# Reading a minibinder's interface with arsenate reductase

Our starting design is a helical minibinder of 72 residues, modelled against arsenate reductase from Cyanobacteriota. Its first helix lies along the target and supplies most of the contacts, while its loops and third helix add the rest.

Target sequence: MPLQVYGIPTCGTCKKALKWLDDRSIAYTFINTKDDPPANAEVKNWVSTLGAKPMRNTSGQSYRALGEEKQTWTDKQWIDAFSSDAMLIKRPLFVKDGTAIAVGFKETALEQALK

Starting design: NKLLIKKLLYKKYIKESVDIFEQYFDTWKDDAPGDQSPEDVAEFLKDLLKNPDFIEELEENYKSYIEAVKAV

Folding the sequences together gives this model.
Amino acid sequence: MPLQVYGIPTCGTCKKALKWLDDRSIAYTFINTKDDPPANAEVKNWVSTLGAKPMRNTSGQSYRALGEEKQTWTDKQWIDAFSSDAMLIKRPLFVKDGTAIAVGFKETALEQALK
Amino acid sequence: NKLLIKKLLYKKYIKESVDIFEQYFDTWKDDAPGDQSPEDVAEFLKDLLKNPDFIEELEENYKSYIEAVKAV
Repeated sequence: MPLQVYGIPTCGTCKKALKWLDDRSIAYTFINTKDDPPANAEVKNWVSTLGAKPMRNTSGQSYRALGEEKQTWTDKQWIDAFSSDAMLIKRPLFVKDGTAIAVGFKETALEQALK
Repeated sequence: NKLLIKKLLYKKYIKESVDIFEQYFDTWKDDAPGDQSPEDVAEFLKDLLKNPDFIEELEENYKSYIEAVKAV
């Protein structure tokens, strides 16, 4: 099954990741999370594998708009937040055979996850 | 040649550290509600240096580099 890459096509980091995959002839499907936001069940599955912490987009406006209570949120609260605003999800996020295998673009981590 | 391998590991470490920064900057810039003034960039940089997730990613990258060097 091809790798699924969730992100935003204009994002510089997403573009770097896609170029890295292209350079290695790794097949993928790109999913634009603005146009096709993930359902709660998909997010829950991703959090179950990755944890909520590595999935947080802490640089984004959506994250900054959250109140201080986010510092005490459980994984369930983060699942609900990610499902309500996909801009809170760190990008790119990589899914293989329905399982999230990596988030953010780190070449070494992605190489290991794709083995 | 072990010396050459260690030099390549260092270059990779530097590149990955820059990539970590660029990921945070790219996301901040893409999510921003309008034009970014120099003051906005300065505030972003100040906040980033205090962001525990960013600091942790840099520390993990360094640990990975040290382990790779030890394996040579």

Early in helix 1, binder K12, K15 and E16 meet target E107 and T108. Further along, binder Q23 and D26 sit against target T13, and binder D31 pairs with target R91. Helix 3 offers acidic side chains to target K53, R56, K90 and K106.

The structures here are computed, so read every effect on binding as a prediction rather than a measurement. Each round makes one or more replacements in the current lead, the best design so far, and is judged against it.

## The end of helix 1 and the approach to helix 3

Round 1. Is D31I a neutral change as far as predicted binding goes?

Result: No, it is predicted to be detrimental. At the end of helix 1, D31 forms a salt bridge with target R91, hydrogen-bonds to target N57 and rests against target G60. Isoleucine can make neither polar interaction, which may explain why the variant has no reliably modelled placement. We keep D31.

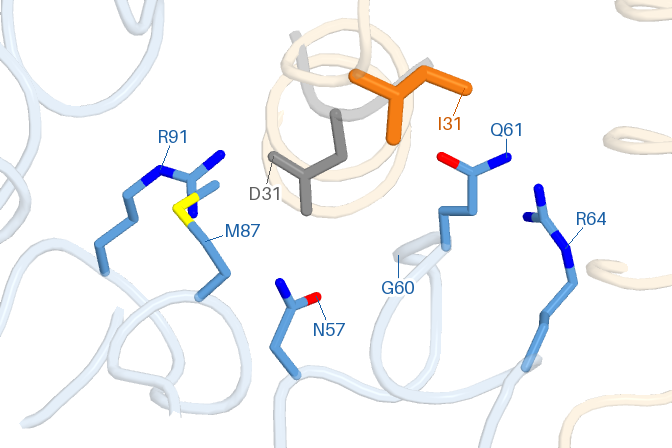
D31I near target N57, G60 and R91, with the old side chain in gray, the new one in orange and target residues in blue. Dashes in these pictures mark polar contacts in a single prediction; the description keeps to bonds found in a majority of the models.

Round 2. Would E56D be worth keeping for binding purposes?

Result: Not especially; predicted binding barely changes. Either acid at this helix 3 position pairs with target K53, so the bridge seems to tolerate a shorter reach. Binder Q23 also gains a hydrogen bond to the backbone of target R91, without evident benefit. E56 stays.

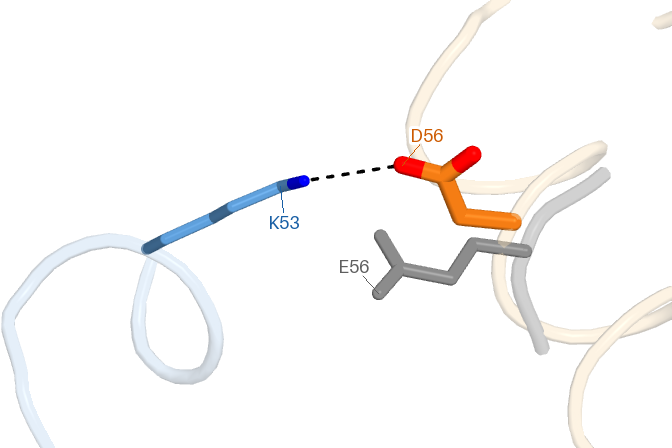
E56D beside target K53.

Round 3. How does N51H affect the computed thermodynamic favourability of binding?

Result: It goes down in the prediction. N51, in the loop before helix 3, hydrogen-bonds to target T58. With histidine, no dependable binding arrangement emerges, perhaps because the bulkier ring cannot reproduce the amide's geometry. We keep N51.

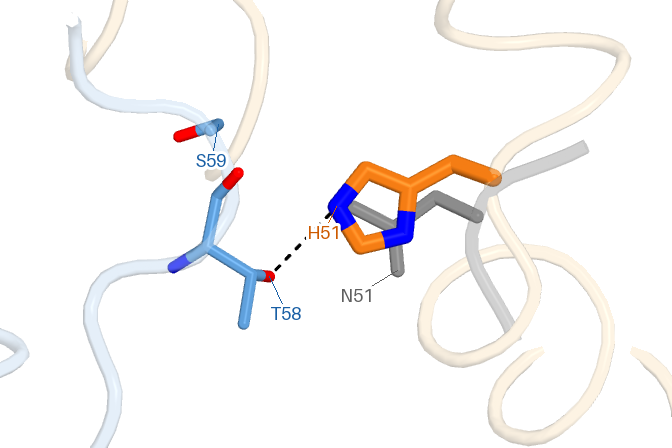
N51H beside target T58 and S59.

Round 4. True or false: the D30K variant is predicted to bind less tightly than the current lead.

Result: True, its modelled binding is weaker. D30, late in helix 1, lies against target C11, whereas the lysine variant cannot be placed with confidence. A long, positive side chain may be unwelcome so near target R91. D30 remains.

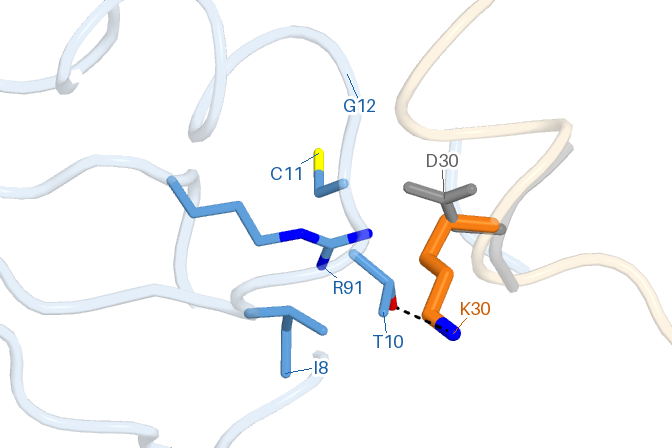
D30K near target T10, C11, G12 and R91.

## Binder position 23 and the outlying contacts

Round 5. For Q23E, in which direction does predicted binding move, if at all?

Result: Downward; binding is expected to deteriorate. In helix 1, Q23 touches target T13 and hydrogen-bonds to the backbone of target F105. Glutamate has nearly the same shape, yet gives no convincing complex. It adds a charge and removes a hydrogen-bond donor, and either could matter beside the target's backbone. The replacement is dropped.

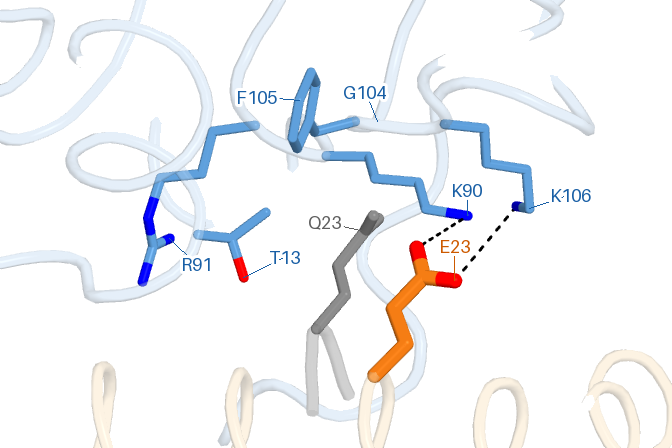
Q23E among target T13, R91, G104 and F105.

Round 6. Are P33T and E60D together harmful or helpful to the complex?

Result: Neither; the pair is predicted to be roughly neutral. In the loop after helix 1, proline's packing against target Q61 gives way to a hydrogen bond from threonine. Binder position 60, in helix 3, makes no lasting target contact with either acid. Neither replacement is carried forward.

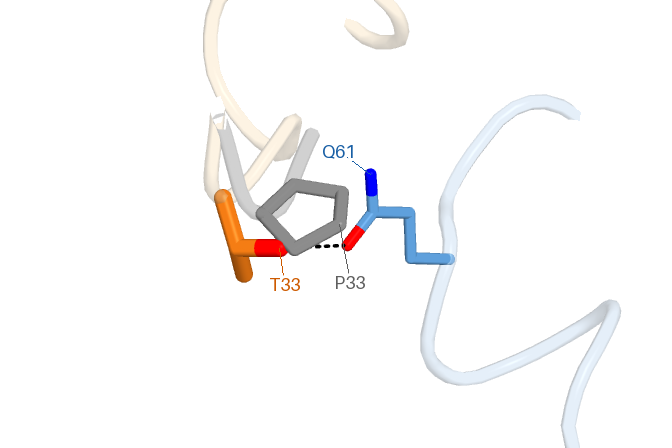
P33T beside target Q61.

Round 7. Is P33K with E56Q a neutral change for binding?

Result: Yes, it is computed to be about neutral. K33 only grazes target Q61, where proline rests against it. Q56 trades the salt bridge with target K53 for a hydrogen bond, and binder D30 gains a hydrogen bond to target T10. Both positions look tolerant, although opposing effects could cancel. The current lead stands.

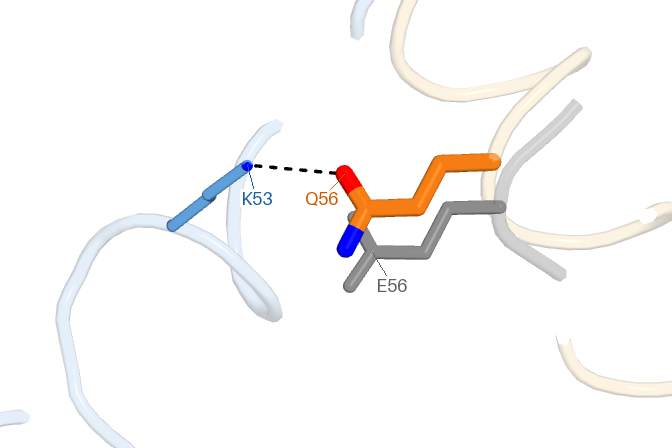
E56Q beside target K53.

Round 8. If Q23T and D26N were adopted, would they be worth keeping?

Result: No, predicted binding declines, and the variant has no trustworthy placement. D26 in helix 1 lies against target G12, hydrogen-bonds to the side chain and backbone of target T13, and pairs with target K16. Asparagine removes its charge, while threonine may be too short to reach target F105 as Q23 does. We cannot separate the two effects, and both replacements are dropped.

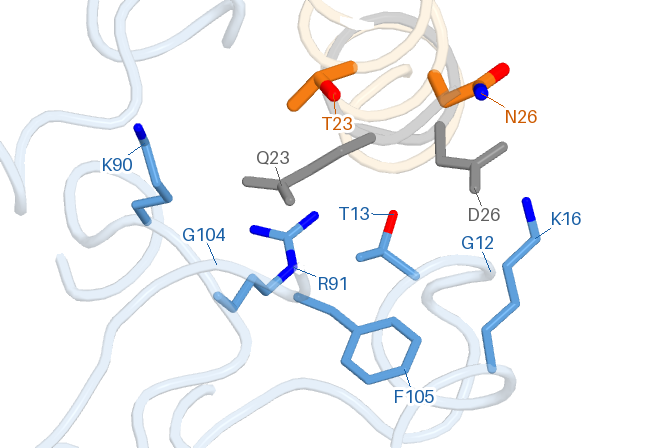
Q23T and D26N near target G12, T13, K16 and F105.

Round 9. What do K12R and Q23N together do to the thermodynamic favourability of binding?

Result: It is predicted to go up. Early in helix 1, R12 rests against target T108, where lysine makes a hydrogen bond. The shorter amide of N23 hydrogen-bonds to target T13 and the backbone of target R91, in place of glutamine's bond to target F105.

Elsewhere, binder K15 settles against target E107, and binder D19 and I20 against target K106, although binder D26 loses its bond to the side chain of target T13. The helix may be sitting more snugly, but this round cannot credit either replacement alone. Both enter the current lead.

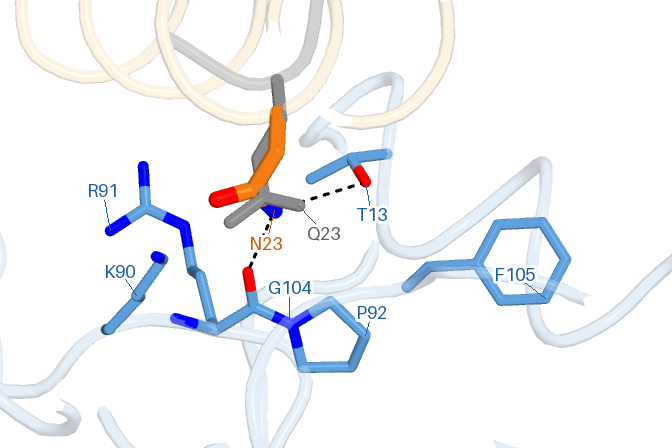
Q23N among target T13, R91, G104 and F105.

## Salt bridges to the target's lysines

Round 10. True or false: E57K is expected to loosen binding relative to the current lead.

Result: True, and the predicted loss is large. E57 in helix 3 forms salt bridges with target K90 and K106. Lysine would put a positive charge beside both, and repulsion is a likely reason that no reliable complex appears. We keep E57.

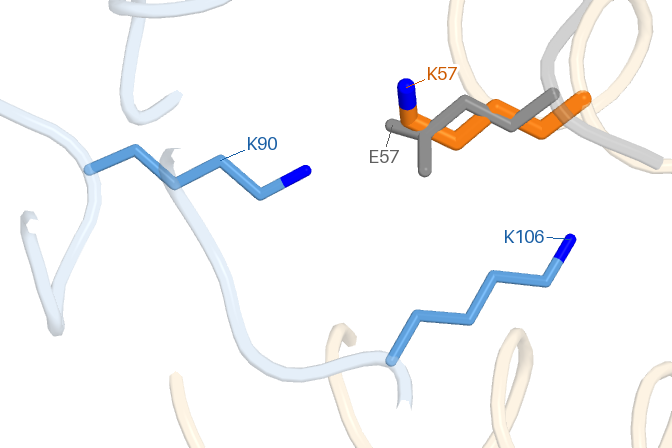
E57K beside target K90 and K106.

Round 11. For E22A, what is the direction of any change in binding?

Result: Downward; modelled binding deteriorates. E22 in helix 1 pairs with target K16, whereas alanine merely brushes target T13 and K16. Binder D19 and I20 also lose their packing with target K106, and binder D30 loses a hydrogen bond to target T10. A new hydrogen bond from binder N61 to target K106 apparently does not compensate. E22 stays.

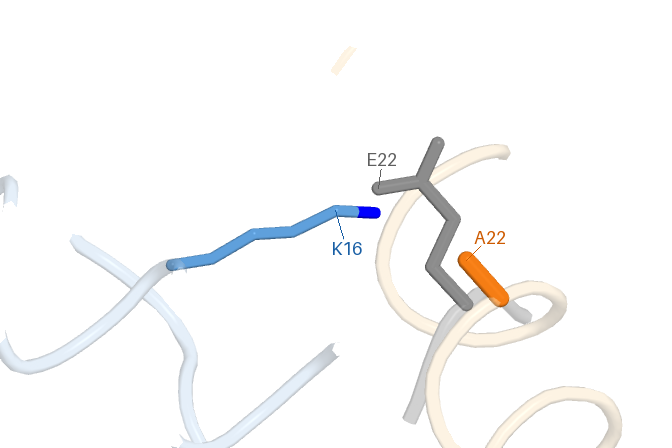
E22A beside target K16.

## Helix 1 beside target T108

Round 12. Is E16D harmful or helpful to the complex?

Result: Helpful, with a large predicted gain. Like glutamate, D16 touches and hydrogen-bonds to target T108, but it also lies against target K106. Further along the helix, binder D30 gains packing with target T10. A shorter acid may let the helix lie closer while keeping its charge, though these modest contact changes do not fully explain the size of the gain. D16 joins the current lead.

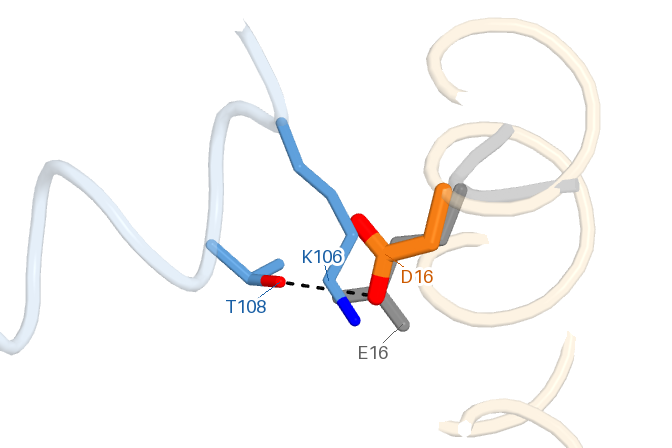
E16D beside target K106 and T108.

Round 13. Is R12K, a return to the starting residue, neutral for binding?

Result: No, it is computed to be detrimental. Both side chains rest against target T108, and the only contact lost is the distant one between binder D30 and target T10, so the contacts explain little. The reversal does isolate position 12: arginine contributes in its own right in this design, and we keep it.

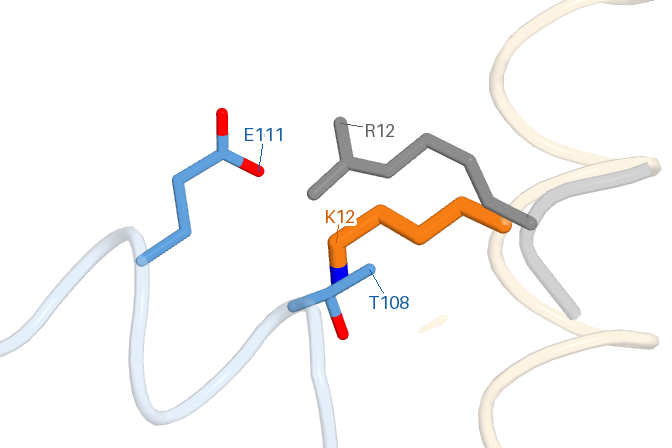
R12K near target T108 and E111.

Round 14. Would D16N and D26P be worth keeping for binding purposes?

Result: No, predicted binding declines sharply, and no credible placement is found. N16 removes a negative charge beside target K106. Proline removes the acid that meets target G12, T13 and K16, and it may distort helix 1 because it lacks a backbone hydrogen-bond donor. Either replacement could be responsible, and neither is kept.

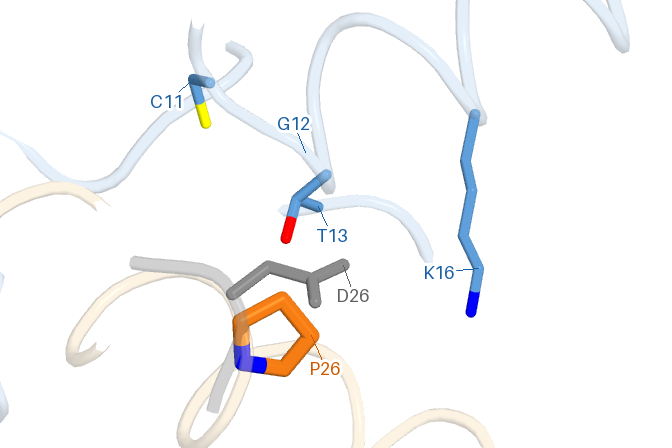
D26P near target C11, G12, T13 and K16.

## Helix 1 beside target R91

Round 15. How is the thermodynamic favourability of binding affected by N23Q?

Result: It is predicted to go down. Glutamine retains the hydrogen bonds to target T13 and the backbone of target R91, adds one to the backbone of target F105, and touches target K90 and G104. Meanwhile, binder T27 shifts from target S59 to target R91, and binder D30 leaves target T10. Perhaps the longer side chain makes its contacts at the expense of the helix's overall fit. N23 stays, its contribution now isolated.

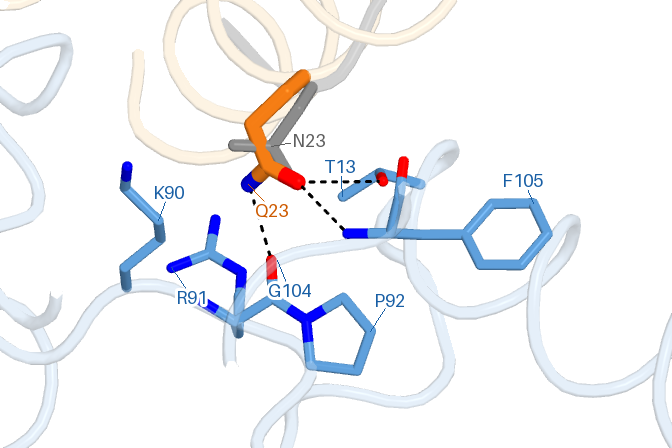
N23Q among target T13, K90, R91, G104 and F105.

Round 16. True or false: the T27N variant is predicted to bind less tightly than the current lead.

Result: False; it is predicted to bind more tightly. Threonine rests against target S59, whereas N27 nestles against target N57 and R91 and makes hydrogen bonds involving backbone atoms with both. Its amide reaches further than threonine's hydroxyl, which plausibly suits this polar site.

Elsewhere, binder D19 escapes a like-charge encounter with target E107, pairs with target K16 and touches target F105, while binder E22 gains a backbone hydrogen bond with target T13. Binder N23 loses its bond to target T13, and binder D26 its salt bridge to target K16. N27 is carried forward.

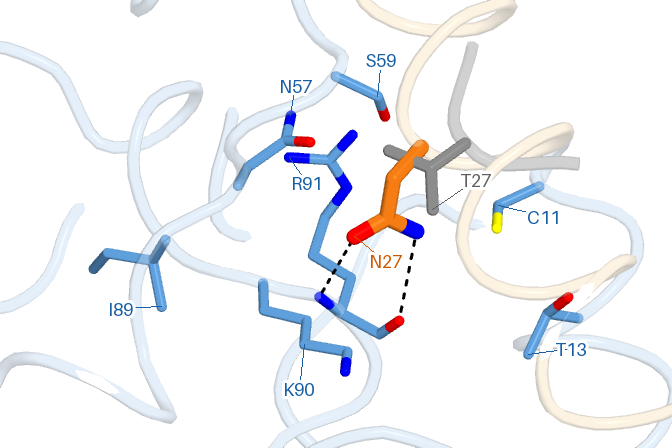
T27N among target N57, S59, K90 and R91.

## The whole interface

The best design overall carries K12R, E16D, Q23N and T27N, all in helix 1. It is predicted to bind far better than the starting design, and its interface is modelled with confidence.

Final design: NKLLIKKLLYKRYIKDSVDIFENYFDNWKDDAPGDQSPEDVAEFLKDLLKNPDFIEELEENYKSYIEAVKAV

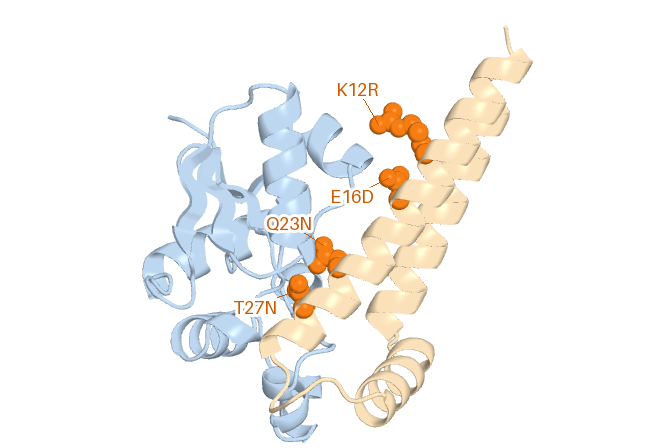
The final complex, with the target in pale blue, the binder in pale orange and the side chains from K12R, E16D, Q23N and T27N as orange spheres.

So what does this target want from a binder? The predictions favour short polar side chains along helix 1: aspartate at 16 against target K106 and T108, and asparagines at 23 and 27 bonding to the backbone of target R91. They prefer arginine to lysine at binder position 12, where it pairs with target E111 in the final design.

They also favour keeping binder E22, D30, D31 and E57 acidic, and keeping the amide of binder N51 beside target T58. In the final design, E22 and E57 pair with target K16 and K90 respectively, while D31 now hydrogen-bonds to target Q61 and S62. Binder D26 looks worth preserving against target T13, though it is never replaced alone. Binder positions 33, 56 and 60 appear more forgiving.

The predictions argue against lysine at binder position 30 and especially 57, an acid at 23, and hydrophobic replacements such as E22A and D31I. Proline within helix 1 is probably best avoided too. Nor do they reward extra contacts for their own sake: at binder position 23, the shorter amide fares better even when the longer one touches more of the target.